Designing a nanobody against a UPF0033 domain-containing protein

An isoleucine projecting from a helix marks this site on the UPF0033 domain-containing protein of an Alphaproteobacteria bacterium. Prolines and methionines extend the nonpolar surface, interspersed with glutamines and a histidine.

Target sequence: MASKSDICSAELNVTGHKCPVPVLRVRRCLERMMKGAILKVLATDPMTQIDIPHFCQQSGHDLMEMSQKDDVFVFLIKKAGE

Starting nanobody: QLQLVESGGGLVQAGGSLRLSCTASGFADIMGWFRQGPGKEREFVASIKAYSGRTYYADSVKGRFTISRDNAKNTLYLQMNSLKSEDTAVYYCAAVVYYRSRRGGIRAYWGKGTRVTVSS

Folding the sequences together gives this model.
């Protein structure tokens, strides 16, 4: 019913930060979240377009959405539930 | 599974040039290059989006490296000019694919890397 962006549990703003800071902070945030919770991430470092999907793939978290508005990348990550 | 095969690495003198290639077994929405120098963490070099052609570069390589892509051949290139000793690394091709199936997802893929050594 609602879009995935409408059900976020938390938001992490890492705009202005460069590798490796964004992905390290995403990891820390997810470690503190409950299974199934959704994290919205805002970033400006273009490395995040590859680095965050890679992290999610290795960690088992579900990268539900990766989009861009202007120079800001937006990620929706569901904390591993399996 | 998307497969990525890099080539073009080798030994080159400082100030020289080298062109890396990466052939993908299928279409990727984003492709890019990363590198890992001796005793260092893997770092971003450059990336390019398939649809817009928009490119991104690490500050350390701007003006010296050029990323490009041949969509018909699913091949990614990195033209490296004015090479420096700090460019010595294993260079990895990476790709991101947006799967649009019912259980779609966003998947990242990596090549095995190609070694570049810049001598003084």
């Amino acid at each position: 019913m609602a879009s995935k962006s409408d059900i976020c549990s938390a938001e992490l703003n890492v705009t202005g930060h460069k590798c490796p800071v964004p992905v390290l902070r995403v990891r820390r945030c997810l470690e503190r979240m409950m299974k199934g919770a959704i994290l919205k991430v805002l970033a400006t470092d273009p490395m995040t377009q590859i680095d965050i999907p890679h992290f999610c793939q290795q960690s088992g978290h579900d990268l539900m959405e990766m989009s861009q508005k202007d120079d800001v990348f937006v990620f929706l990550i569901k904390k591993a539930g399996e | 599974q998307l497969q990525l095969v890099e080539s073009g690495g080798g030994l080159v003198q400082a100030g020289g040039s080298l062109r890396l290639s990466c052939t993908a077994s299928g279409f990727a929405d984003i492709m890019g290059w990363f590198r890992q120098g001796p005793g260092k963490e893997r770092e971003f070099v450059a990336s390019i989006k398939a649809y817009s052609g928009r490119t991104y570069y690490a500050d350390s390589v701007k003006g010296r490296f050029t990323i490009s892509r041949d969509n018909a051949k699913n091949t990614l290139y990195l033209q490296m000019n004015s090479l420096k000793s700090e460019d010595t690394a294993v260079y990895y091709c990476a790709a991101v694919v947006y799967y649009r199936s019912r259980r779609g997802g966003i998947r990242a893929y990596w090549g095995k890397g190609t070694r570049v050594t810049v001598s003084s």

Every structure and binding effect described here comes from computation rather than experiment. Residues are numbered sequentially along each chain, not by an antibody scheme.

That isoleucine, target Ile50, initially meets binder Ile30, Phe34, Ala94 and Val96. The nanobody's second binding loop, CDR2, lies near target Gln49 and Gln68, while CDR3 reaches target Pro53, Leu63 and Met66. Each variant is built from and compared with the working design, the best so far, which begins as the starting nanobody. All substitutions are in the binder.

1. Q: What happens when CDR2's Arg54 changes to Asp? A: Predicted binding is about the same, so the working design stands. Arg54 forms a salt bridge with target Asp71, whereas the aspartate finds no lasting partner. Since even reversing the charge is tolerated, the bridge appears to contribute little.

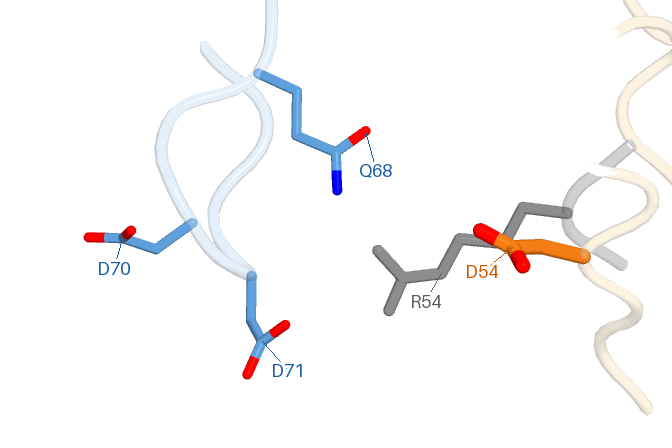
Arg54 to Asp near target Gln68, Asp70 and Asp71, with the old side chain gray, the new one orange and target residues blue. The close-ups each come from a single predicted structure, whose polar contacts are dashed; the text follows the consensus of the predictions, so the two can differ.

2. Q: How do Lys49 to Ser, Tyr98 to Ile and Ala108 to Thr fare together? A: They leave predicted binding essentially level and are not kept. Serine loses the lysine's hydrogen bonds to target Gln49 and Gln68, while isoleucine still meets target Met66. Threonine preserves alanine's packing against target Pro53 and His54 and its backbone hydrogen bond to Gln57, adding another bond to that glutamine. Losses and gains may cancel, or each may be small.

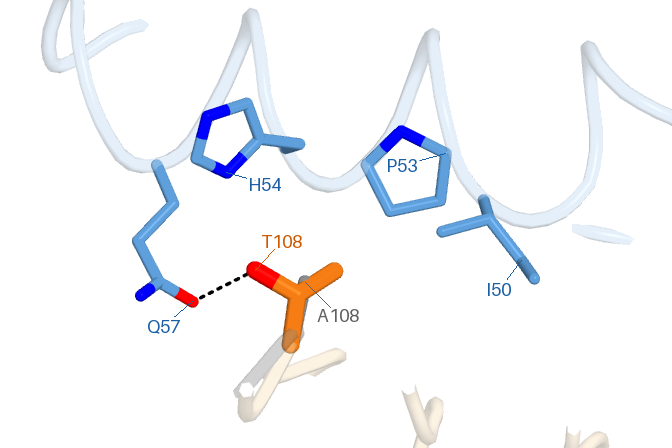
Ala108 to Thr beside target Pro53, His54 and Gln57.

3. Q: What about Gly32 to Glu, Tyr56 to Ile and Ile106 to Met? A: This is a far poorer predicted binder. Originally, Gly32 grazes target Ile50, Tyr56 rests against target Pro46 and Phe73, and Ile106 lies on target Pro53, Leu63 and Met66. The variant cannot be placed reliably. A charged glutamate beside the target's isoleucine is a plausible problem, but its effect is not isolated.

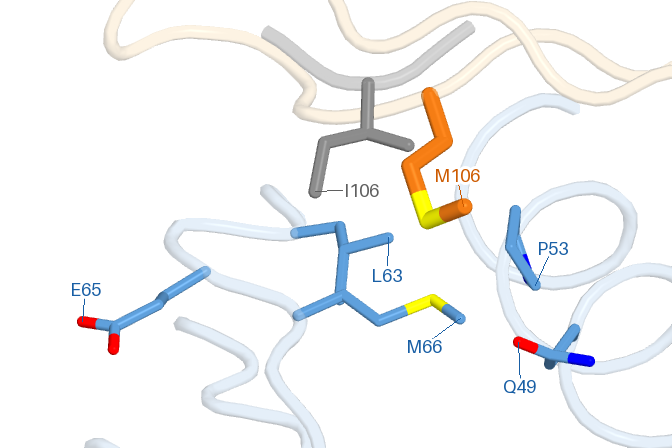
Ile106 to Met among target Pro53, Leu63 and Met66.

4. Q: What does Lys49 to Thr do alone? A: The variant is neither a better nor a poorer predicted binder, and lysine stays. The shorter threonine gives up the hydrogen bonds to target Gln49 and Gln68, suggesting that these CDR2 contacts are dispensable in the starting design.

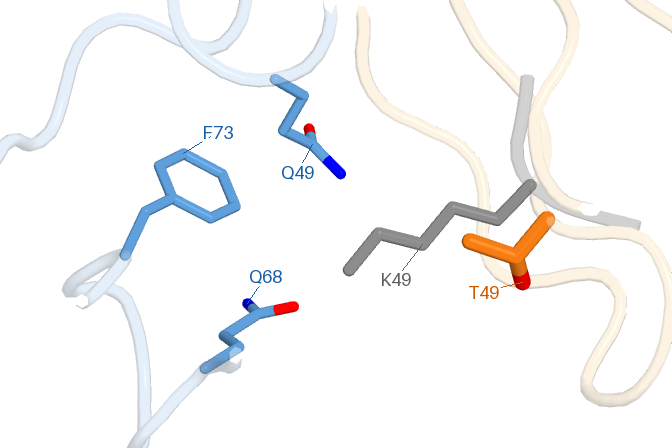
Lys49 to Thr near target Gln49, Gln68 and Phe73.

5. Q: Suppose Tyr56, Tyr98 and Ile106 all change to Arg? A: A much poorer predicted binder results, with no dependable model of the complex. The original side chains cover nonpolar target residues: Pro46, Phe73, Pro53, Leu63 and Met66. Burying charges against these would probably cost hydration without providing compensating partners.

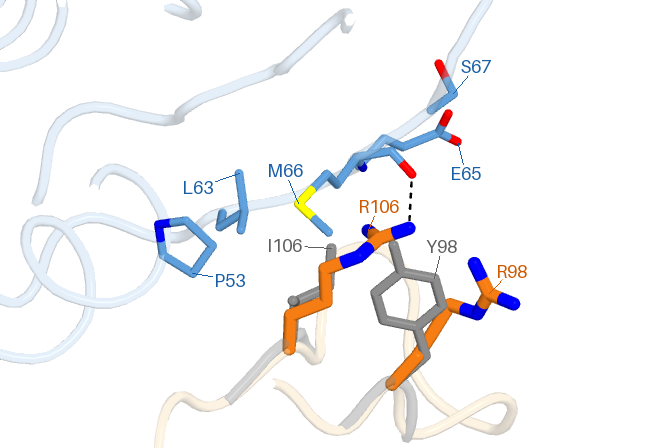
Ile106 to Arg and Tyr98 to Arg near target Pro53, Leu63 and Met66.

6. Q: How does Val96 to Tyr, early in CDR3, turn out? A: It makes a far poorer predicted binder. The compact valine sits against target Ile50, whereas the tyrosine variant has no clear binding arrangement. The likely reason is too little room for an aromatic ring beside the helix.

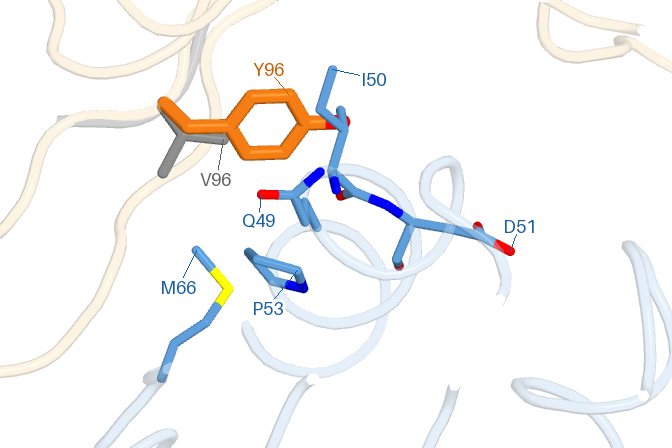
Val96 to Tyr, overlaid on the working design's pose, with target Ile50, Asp51 and Pro53.

7. Q: What follows from Gly32 to Ser, just after CDR1? A: The nanobody becomes a poorer predicted binder. Glycine only brushes target Ile50, and the serine variant's placement is uncertain. Having no side chain may leave space for that isoleucine, an interpretation that also fits the glutamate in variant 3.

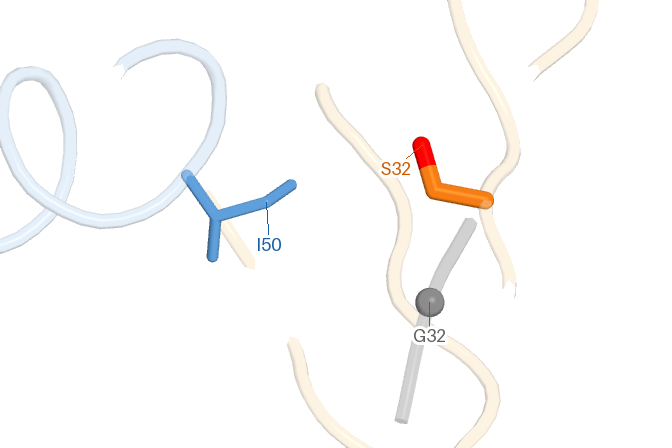
Gly32 to Ser beside target Ile50.

8. Q: What comes of combining Ile30 to Pro, Tyr56 to Arg and Ala94 to Arg? A: The combination is a much poorer predicted binder. Beforehand, Ile30 touches target Gln49 and Ile50, Ala94 also meets Ile50, and Tyr56 covers target Pro46 and Phe73. No convincing complex emerges afterward. Proline could distort CDR1, and either arginine could disrupt nonpolar packing.

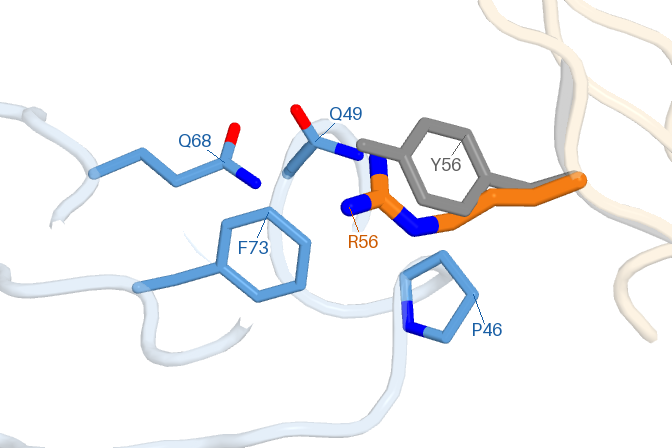
Tyr56 to Arg, overlaid on the working design's pose, with target Pro46 and Phe73.

9. Q: And Tyr56 to Phe with Ile106 to Asn and Arg107 to Thr? A: These give a poorer predicted binder, whose contacts remain unresolved. Phenylalanine retains the ring that meets target Pro46 and Phe73, and the original Arg107 only skims target Gln57. Polar asparagine facing target Pro53, Leu63 and Met66 is the most natural suspect, though the other substitutions may contribute.

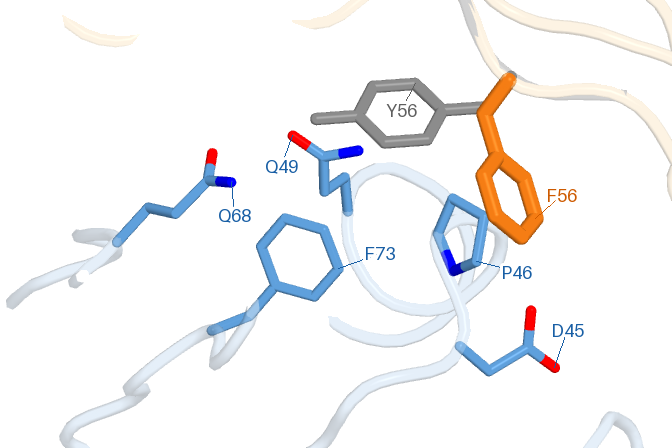
Tyr56 to Phe, overlaid on the working design's pose, with target Pro46, Gln68 and Phe73.

10. Q: What is the effect of Ala108 to Arg, late in CDR3? A: It yields a far poorer predicted binder. Alanine lies against target Pro53 and His54, with its backbone bonded to Gln57; with arginine, no trustworthy placement is found. Given that threonine fits in variant 2, arginine's length or charge probably prevents this close approach.

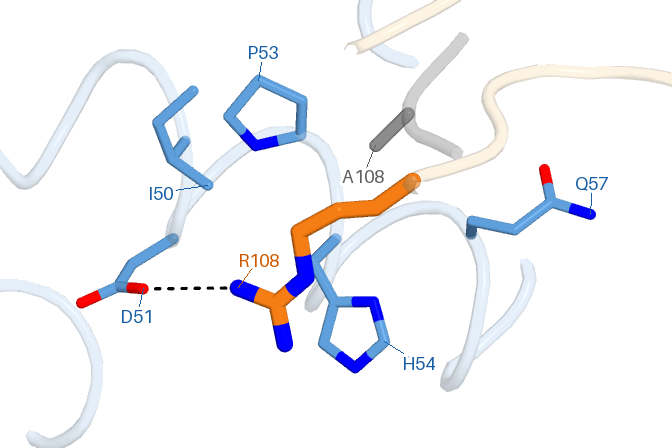
Ala108 to Arg near target Pro53, His54 and Gln57.

11. Q: What happens with Tyr98 to Phe in CDR3? A: This is a better predicted binder and becomes the working design. Both rings contact target Met66, and removing the hydroxyl may suit that nonpolar neighbor. Elsewhere, binder Arg54 gains a hydrogen bond to the backbone of target Asp70, so a subtle change in overall fit could also contribute.

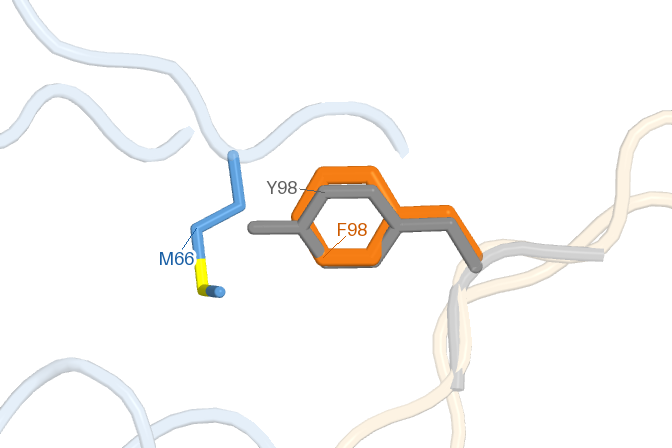
Tyr98 to Phe beside target Met66.

12. Q: With Phe98 in place, how do Ser47 to Met, Arg54 to Gly and Ile106 to Val fare? A: Together they make a poorer predicted binder. Ser47 hardly reaches target Pro46 and Gln49, whereas methionine packs against target Gln49 and Ile50. However, glycine loses the links to target Asp70 and Asp71, and valine keeps target Pro53 and Leu63 but loses Glu65 and Met66, both touched by Ile106 in the working design. The added packing apparently does not compensate.

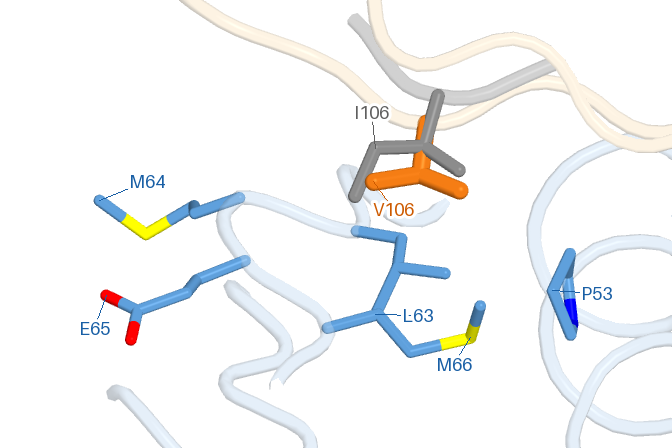
Ile106 to Val with target Pro53, Leu63, Glu65 and Met66.

13. Q: What about Ile106 to Tyr by itself? A: The result is a much poorer predicted binder. Isoleucine nestles between the target's helical Pro53 and strand residues Leu63, Glu65 and Met66. The tyrosine variant cannot be positioned with confidence, suggesting that this patch needs a particular shape as well as nonpolar surface.

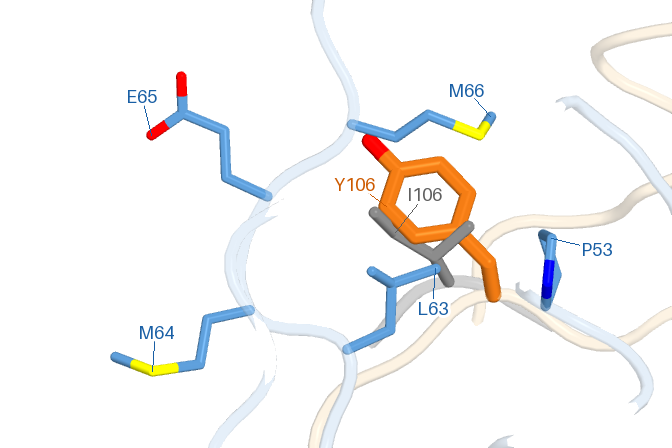
Ile106 to Tyr among target Pro53, Leu63, Glu65 and Met66.

14. Q: How does Ser47 to Tyr, at the base of CDR2, turn out? A: It is a poorer predicted binder. Unlike serine, tyrosine packs against target Pro46, Gln49 and Ile50 and hydrogen-bonds to the Pro46 backbone. Yet binder Ile30 loses target Gln49, and binder Arg54 loses target Asp70 and Asp71. The ring may gain its own contacts by displacing the surrounding interface.

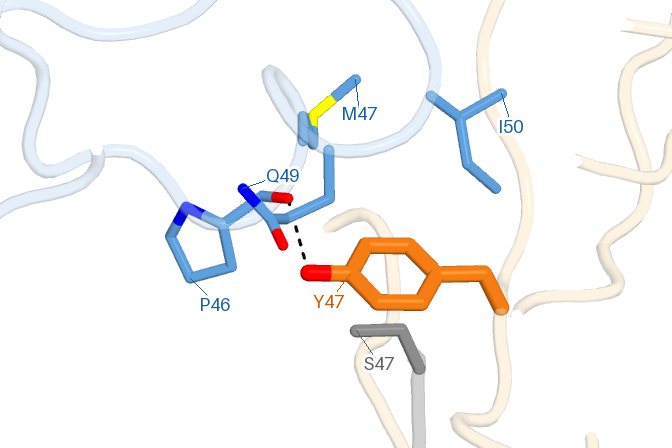
Ser47 to Tyr near target Pro46, Gln49 and Ile50.

15. Q: What do Lys49 to His, Tyr51 to Asp and Phe98 to Tyr produce? A: They produce a poorer predicted binder. Histidine hydrogen-bonds to target Gln49, replacing lysine's bond to Gln68. Binder position 51 has no stable contact either way. Tyr98 still meets target Met66, but binder Arg54 loses its bond to target Asp70. Undoing variant 11 plausibly explains some of the decline.

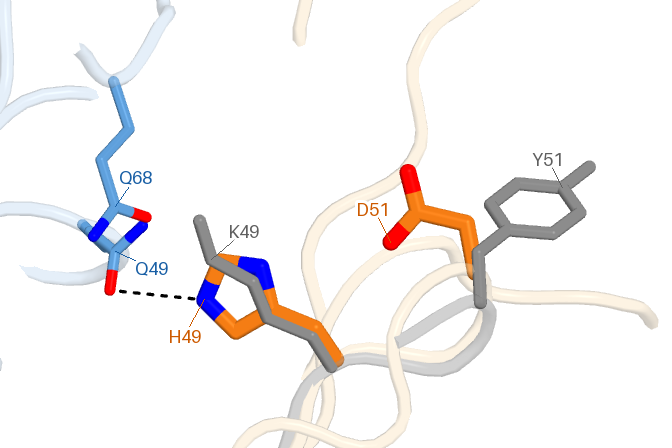
Lys49 to His and Tyr51 to Asp with target Gln49 and Gln68.

16. Q: What if Gly32 to Asp, Ser47 to Arg and Tyr56 to Glu are combined? A: A far poorer predicted binder emerges, with no reliable bound structure. Charges replace small residues bordering target Ile50, Pro46 and Gln49. Also removed is the tyrosine that covers target Pro46 and Phe73 and now hydrogen-bonds to Gln68. Crowding, buried charge and lost packing could all play a part.

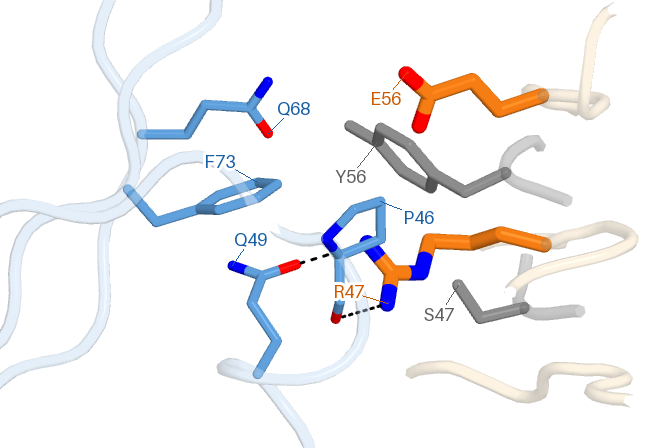
Ser47 to Arg and Tyr56 to Glu near target Pro46, Gln49, Gln68 and Phe73.

17. Q: What does Lys49 to Ser do on its own? A: It gives a poorer predicted binder. Serine loses the hydrogen bond to target Gln68 without replacing it. Short side chains here are tolerated in variants 2 and 4, which lack Phe98, so context may matter, but the contacts do not explain the difference.

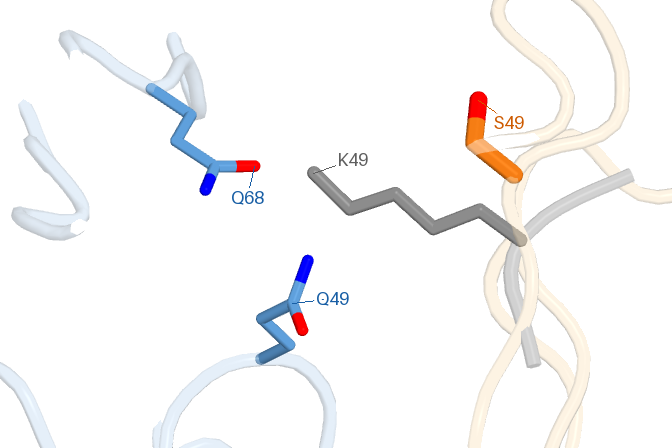
Lys49 to Ser beside target Gln49 and Gln68.

18. Q: How do Asp29 to Asn, Lys49 to Gln and Arg107 to Lys fare? A: The variant is a better predicted binder, and all three are kept. Binder Gln49 hydrogen-bonds to target Gln49 and Gln68, where lysine holds only Gln68. Binder position 29 still lacks a steady partner, and position 107 still just grazes target Gln57. An amide able to donate and accept hydrogen bonds plausibly suits the target's glutamines, but no variant isolates its contribution.

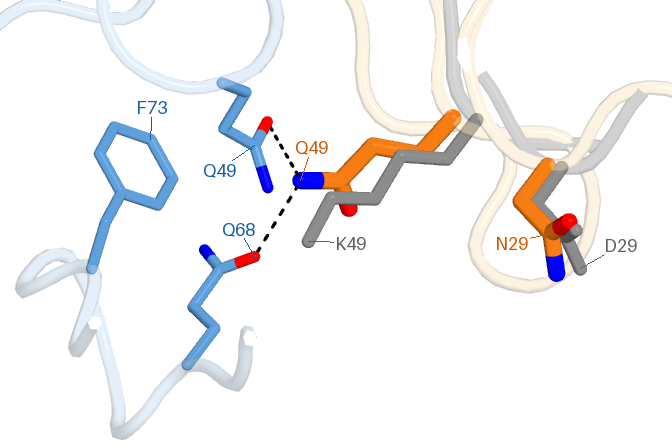
Lys49 to Gln and Asp29 to Asn with target Gln49, Gln68 and Phe73.

Variant 18 is the best overall and a far better predicted binder than the start. It carries Asp29 to Asn, Lys49 to Gln, Tyr98 to Phe and Arg107 to Lys. Its interface, modelled with moderate confidence, also includes salt bridges from binder Asp59 to target Lys18 and from binder Arg103 to target Asp62.

Final nanobody: QLQLVESGGGLVQAGGSLRLSCTASGFANIMGWFRQGPGKEREFVASIQAYSGRTYYADSVKGRFTISRDNAKNTLYLQMNSLKSEDTAVYYCAAVVFYRSRRGGIKAYWGKGTRVTVSS

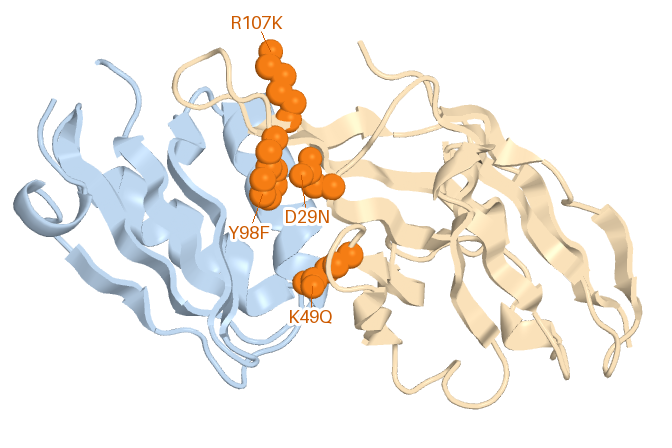
The final complex, with the target pale blue, the binder pale orange and side chains that differ from the start as orange spheres.

The predictions favor a closely fitted nonpolar surface around target Met47 and Ile50, supplied by binder Ile30, Phe34, Phe44, Ala94, Val96 and Trp110, with Gly32 apparently leaving room. In CDR3, they favor Phe98 against target Met66, Ile106 between helix and strand, and a small residue at 108 beside target Pro53 and His54. Binder Tyr56 covers target Pro46 and Phe73, although it is never changed alone.

Among the polar contacts, the favored design has glutamine at binder position 49 facing the target's glutamines, while the salt bridge from binder Arg54 appears optional, at least in the starting design. The predictions argue against charges on the nonpolar patches and against bulky replacements at binder positions 47, 96, 106 and 108, even where a larger side chain adds contacts of its own.